# Reading a minibinder interface on a peptidyl-prolyl isomerase

Let us begin with a phenylalanine. It sat on a strand of our target, a peptidyl-prolyl cis-trans isomerase, and both a strand and a helix of the starting 79-residue minibinder leaned against it. All the structures and outcomes here came from computation, and none from experiment.

The target: MQIAKDKVAEIDYILRVEGEIVDRSEDGEPLTYLHGHGNIIPGLEKALEGKSAGDQVKATVTPEEGYGVYDEENTDQLDLADFDDDVEVGATYFGETDGGELVPFTVLGLSGDKVEVDYNHMLAGETLDFEVTVRSVRDATPEELEHGHAHFDGMDADFDEDE

The starting binder: QVKYYNSKYFIGGGISIDLGDSKIAKKQVEEIRNNKSKLERLRKVLEVLIKYKSLELHNYKIALEVYEEVEYELKKLKQ

Here is the predicted structure of the unmutated complex.
């Protein structure tokens, strides 16, 4: 069975940026995702299209197909008084637009009563070097297709935290 | 050794979630499991992260696990 739209794949992966490992699956815990729905970055989705269990894939993903091109204008200064929580450099917070849309940002630093923030993804502008092993491919369930993302086996149907 | 760039998310109302460690994240949901408004805020934030913004892959995995747990806890509070 090949990875295609509406398939659920399990992958083991390593992500390198400038030779450093910045993300990877843990041993025995592959990433499960629903393909063709934008749940992973587009460059990686393209690289996995048509692959089958046992395939090993090396992919270099440009910023445009990764976490975006870095935009220096995608920054702002916010008032420290507007934060409900303590401000931590490098942590992610959420602002709300006039339309009620949540917008994540990271804190770059503090300057007096101002907080310098960045709306770019932390990996924006980076070239991404992936090494992937495809572990399994299956058809998505009707529930996974309706929700637009993969589920753990039995999670939606009979998941019970008290188990 | 893996150095995750982004693991801590402050979602407002004194709530944070660690999307870099599944055990920490589950404990954070447990701390608010009886608070409907906090669970609803966390769900809203997770929906934004999962459906409309690309996460790093380790964040995505944990965000999805946490989202399912938040949905389960909200269903319990409706009953």
């Amino acid at each position: 069975m090949q990875i295609a739209k509406d398939k659920v794949a399990e992958i083991d992966y390593i992500l390198r940026v400038e030779g450093e490992i910045v993300d990877r699956s843990e041993d025995g815990e592959p990433l499960t995702y629903l393909h063709g729905h934008g749940n992973i970055i587009p460059g990686l989705e393209k690289a996995l299209e048509g692959k089958s269990a046992g395939d090993q894939v090396k992919a270099t993903v440009t910023p445009e197909e990764g976490y975006g091109v870095y935009d220096e204008e995608n920054t702002d200064q916010l008032d420290l008084a507007d934060f409900d929580d303590d401000v931590e450099v490098g942590a992610t917070y959420f602002g709300e637009t006039d339309g009620g849309e949540l917008v994540p940002f990271t804190v770059l630093g503090l300057s007096g009563d101002k907080v310098e923030v960045d709306y770019n993804h932390m990996l924006a502008g980076e070239t991404l070097d992936f090494e992937v092993t495809v572990r399994s491919v299956r058809d998505a369930t009707p529930e996974e297709l309706e929700h637009g993302h993969a589920h753990f086996d039995g999670m939606d149907a009979d998941f019970d935290e008290d188990e | 050794q893996v150095k995750y760039y982004n693991s801590k998310y402050f979602i407002g109302g004194g709530i944070s979630i660690d999307l870099g460690d599944s055990k920490i994240a589950k404990k954070q949901v447990e701390e608010i499991r009886n608070n409907k408004s906090k669970l609803e805020r966390l769900r809203k934030v997770l929906e934004v992260l999962i459906k409309y913004k690309s996460l790093e892959l380790h964040n995505y995995k944990i965000a999805l696990e946490v989202y399912e747990e938040v949905e389960y806890e909200l269903k319990k509070l409706k009953q």

That phenylalanine was the target's Phe94. Nearby, the binder's strand paired with the backbone of target Thr92. Further along, binder Leu57 occupied a hydrophobic pocket formed by the target's Tyr13, Leu31, Ile40 and Phe130. Each mutant was built on the best design so far, the current lead, and compared with it.

## The first loop and the helices

The first mutant combined Y5P and N59Q, and the model judged it more likely to bind. Binder Tyr5 had rested on target Val22, Met122 and Leu123, whereas proline held no steady contact. Neither did position 59, before or after. Proline may have stiffened the loop, but the contacts did not explain the gain. Both mutations were carried forward.

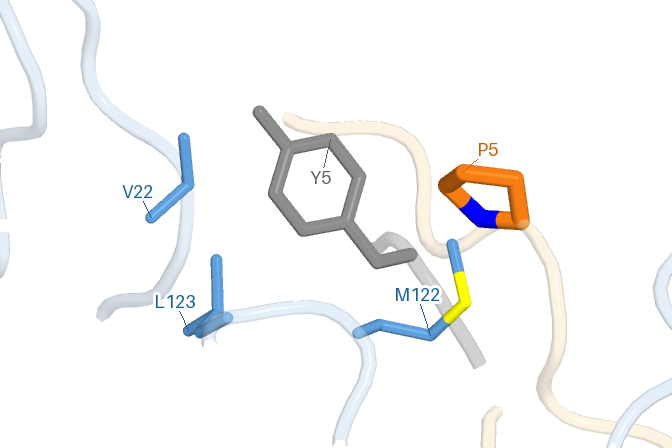
Y5P beside target Val22, Met122 and Leu123, with the old side chain gray, the new one orange and target residues blue. Here and below, any dashes link polar atoms that lie close in one sampled model; the text goes by what most predictions agree on, which may be fewer bonds.

I50W with E68M left the predicted chance of binding about the same. The binder's new tryptophan reached target His149, and its methionine added target Met155 to an existing contact with His151. The extra packing brought no evident benefit, so the lead stayed.

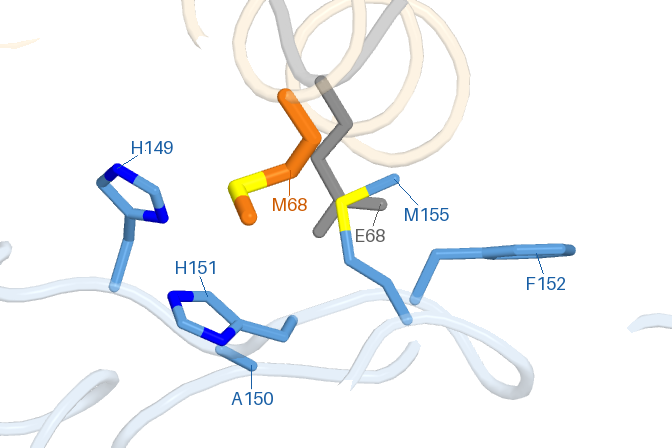
E68M near target His149, His151, Phe152 and Met155.

Y52R and L57F gave a mutant less likely to bind, by the model. The arginine found target Pro104, while the phenylalanine kept leucine's pocket contacts and added target Leu44. Next door, however, binder His58 lost its hydrogen bond to target Asp23. Perhaps the rigid ring displaced its neighbors, although the arginine could also have been responsible.

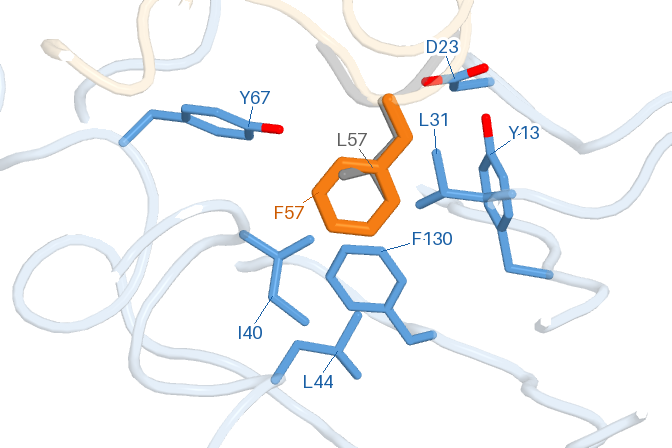
L57F among target Tyr13, Leu31, Ile40, Leu44 and Phe130.

## The strand and its surroundings

With K8A and F10L, binding became less likely in the model. Binder Lys8 had made a salt bridge to target Glu88 and a backbone bond to Thr92, and alanine retained neither. Leucine kept its own backbone pairing and packed on target Ala91 and Tyr93, but missed Asp85 and Glu88. A loosened strand was a plausible explanation.

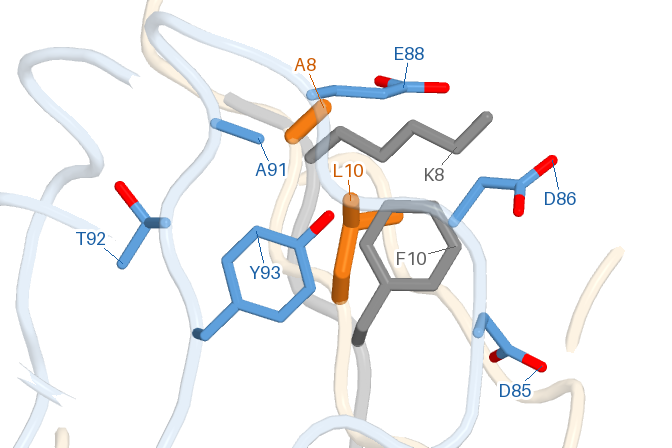
F10L and K8A facing target Asp85, Glu88, Ala91, Thr92 and Tyr93.

The model also rated G12W with S54D less likely to bind. Tryptophan reached target Leu102, and aspartate preserved serine's backbone bond to target His121. Meanwhile, binder Lys8 and Phe10 lost some packing. Bulk in place of glycine may have disturbed the strand, or the added charge may have suited this acidic target poorly.

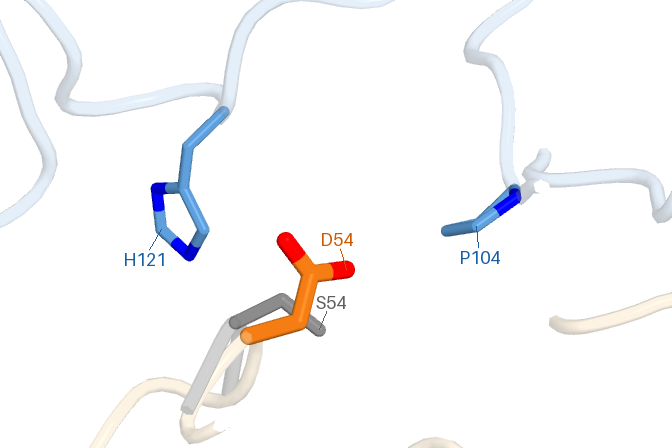
S54D beside target Pro104 and His121.

F10H and K61R together made no real difference to the prediction. Histidine gave up some of phenylalanine's packing but hydrogen-bonded to target Glu88, keeping Tyr93 and the Thr92 pairing. Arginine, positive like lysine, maintained the salt bridge to target Glu29.

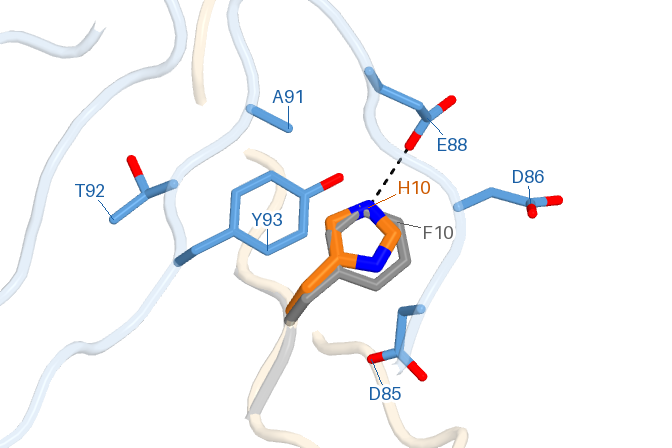
F10H against target Glu88, Thr92 and Tyr93.

F10I with E65A was likewise about as likely to bind as the current lead, by the model. Isoleucine, a good strand former, still met target Asp85, Ala91 and Tyr93, and alanine still touched target Phe152. Evidently binder position 10 could do without a ring. The lead remained the first mutant.

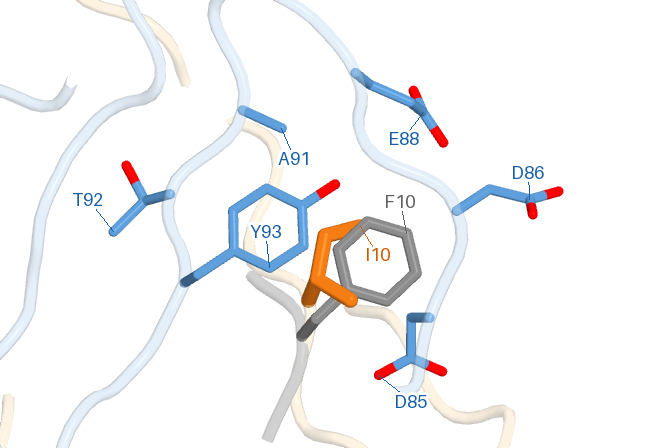
F10I next to target Asp85, Ala91, Thr92 and Tyr93.

## The loops around target Asp23

Next came L55V and E56T, which raised the modelled likelihood of binding. Binder Glu56 had packed on target Leu123 but sat close to Asp23, one negative charge beside another. Threonine only grazed that surface and carried no charge. At binder position 55, the backbone bond switched from target Tyr67 to His121, which binder Lys53 now bonded too. Relief of repulsion probably helped, though the mutations were never separated. This mutant became the current lead.

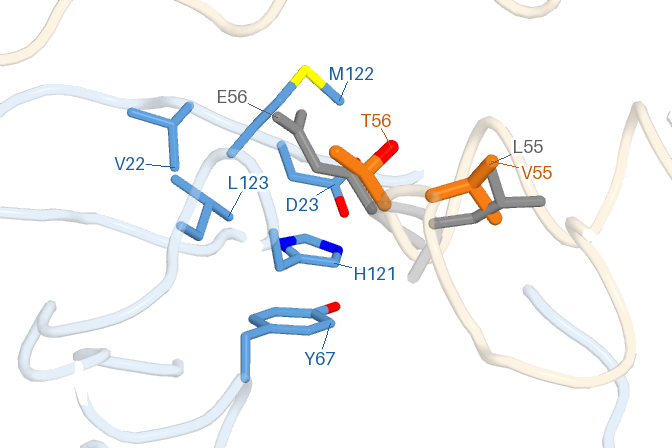
E56T and L55V near target Asp23, Tyr67, His121 and Leu123.

K53G with T56N lowered the predicted likelihood of binding. Glycine surrendered lysine's packing on target Asn39 and its backbone bond to His121. Asparagine settled against target Asp23, but binder Val55 lost its His121 bond as well. The loop seemed to have slipped its moorings, perhaps through glycine's flexibility.

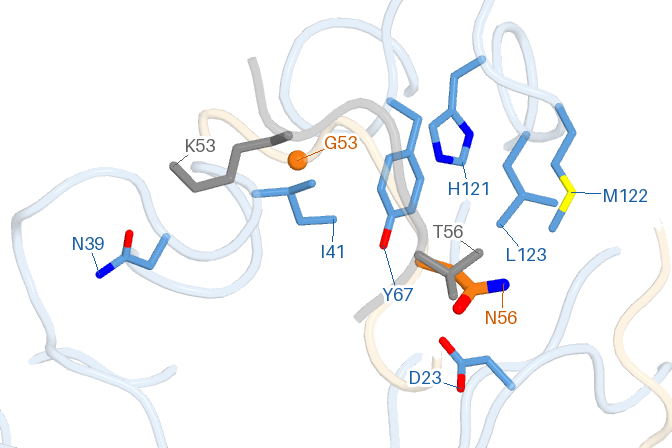
K53G and T56N beside target Asp23, Asn39, Tyr67 and His121.

The mutant carrying P5F and Y60D was less likely to bind, according to the model. Proline by now lay on target Val22 and Met122, and phenylalanine exchanged Val22 for Leu123. Aspartate lost the hydrogen bond from binder Tyr60 to target Asn39. Either that loss or a freer first loop could have accounted for the decline.

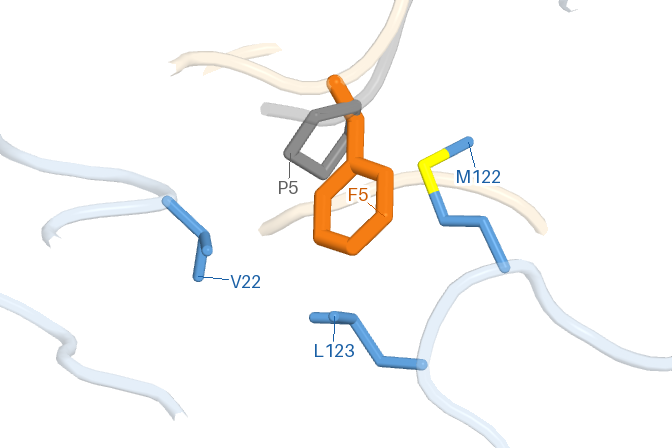
P5F alongside target Val22, Met122 and Leu123.

T56L with L64F came out far less likely to bind in the model. Both side chains gained packing, leucine on target Asp23, Met122 and Leu123, and phenylalanine on target His149 and Phe152. Yet binder Val55 lost its bond to target His121, and binder His58 its bond to target Glu26. Notice that the same bonds had vanished in the mutant containing T56N. A larger residue at 56 may have crowded the loop, though neither mutant tested that alone.

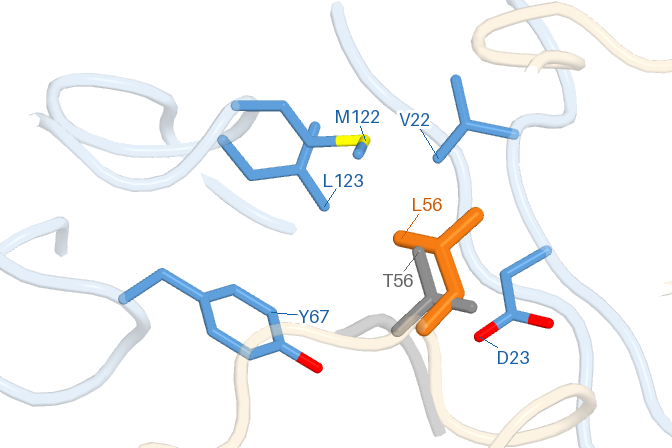
T56L against target Asp23, Met122 and Leu123.

## Target Phe94, the strand and the pocket

V45A and S54A made the binder more likely to bind, by the model. Alanine at 45 still packed on target Phe94, and alanine at 54, like serine, only brushed target Pro104, His121 and Met122. Binder Leu49 gained target Pro104, while binder Val48 left Leu102. A smaller, helix-friendly side chain may have let the helix settle differently, but the contacts offered little more. Both mutations joined the current lead.

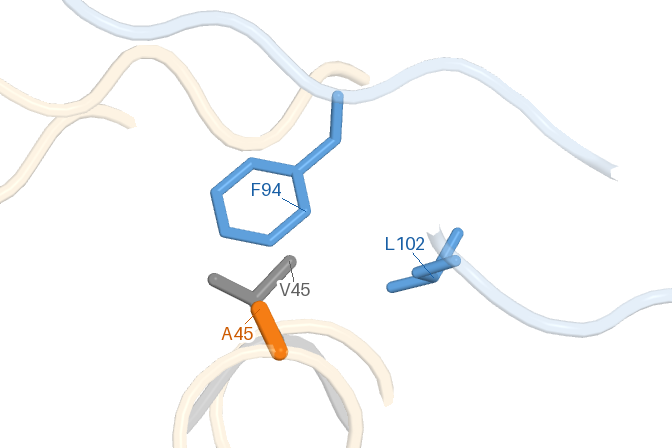
V45A near target Phe94 and Leu102.

The predicted odds of binding held steady with V2I and F10Y. Isoleucine lost valine's packing on target Ile21. Tyrosine gave up target Asp85 but gained a hydrogen bond to Glu88 and a backbone bond to Phe94. These exchanges may have cancelled, and neither mutation was kept.

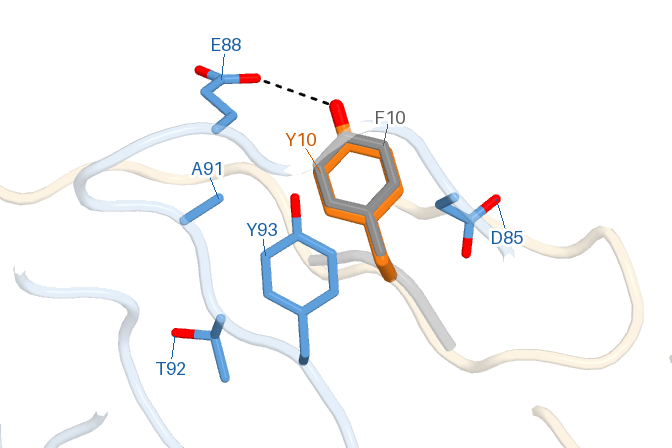
F10Y facing target Glu88, Ala91, Thr92 and Tyr93.

Y4S with F10R yielded a design the model considered less likely to bind. Serine abandoned tyrosine's packing across target Val22, Asp23 and Arg24. Arginine formed a salt bridge to target Glu88, but binder Lys8 lost its own. One ion pair had apparently just replaced another, leaving the lost aromatic packing uncompensated.

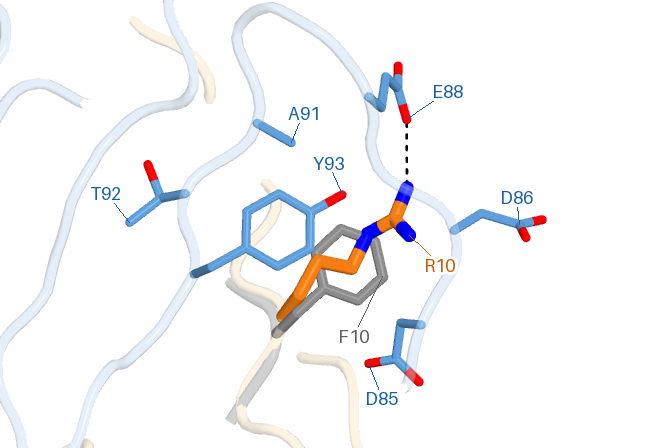
F10R near target Glu88, Thr92 and Tyr93.

R41E with L57M left the modelled chance of binding essentially unchanged. Binder Arg41 had hardly touched target Leu102, and glutamate made no lasting contact. Methionine kept the pocket contacts and reached target Leu44, as phenylalanine had, perhaps fitting more easily through its flexibility. The binder also shifted on the target, which complicated that reading. The lead stood.

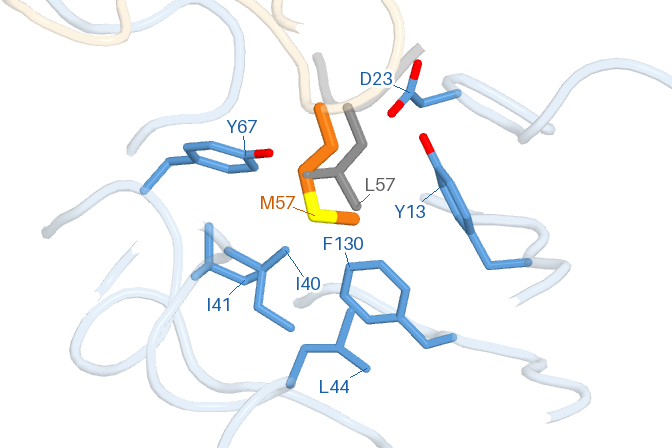
L57M among target Tyr13, Ile40, Leu44 and Phe130.

## The whole interface

The best design overall carried Y5P, N59Q, L55V, E56T, V45A and S54A. The model placed it confidently and rated it far more likely to bind than the start.

Its sequence: QVKYPNSKYFIGGGISIDLGDSKIAKKQVEEIRNNKSKLERLRKALEVLIKYKAVTLHQYKIALEVYEEVEYELKKLKQ

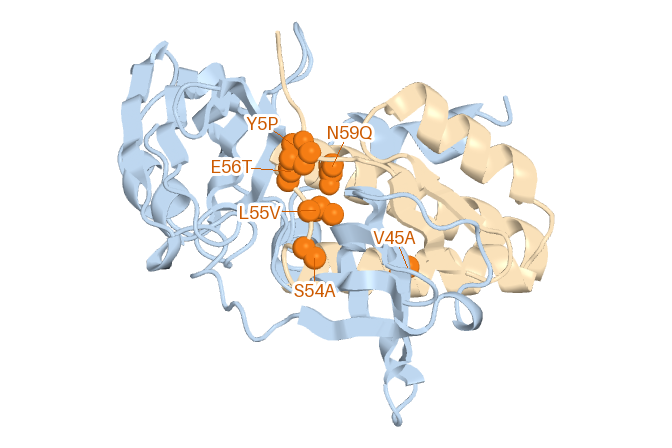
The final complex, with the target pale blue, the binder pale orange and side chains differing from the start as orange spheres.

So what did this target want? The predictions favored a binder strand paired with target Thr92, with Lys8 reaching target Glu88. Binder position 10 accepted phenylalanine, tyrosine, histidine or isoleucine. Around target Phe94, the favored arrangement combined binder Tyr9, Ile11 and Leu49 with a small Ala45. The pocket by target Phe130 suited leucine or methionine at binder position 57, and binder Lys61 complemented target Glu29.

In the binder's loops, the predictions favored aromatic Tyr4 beside Pro5, backbone bonds from Lys53 and Val55 to target His121, and a small, neutral residue at 56. Since mutations came in pairs, the cautions remained inferences: avoid negative charge or bulk beside target Asp23, a rigid ring in the pocket, and extra packing bought at the expense of the loop's hydrogen bonds.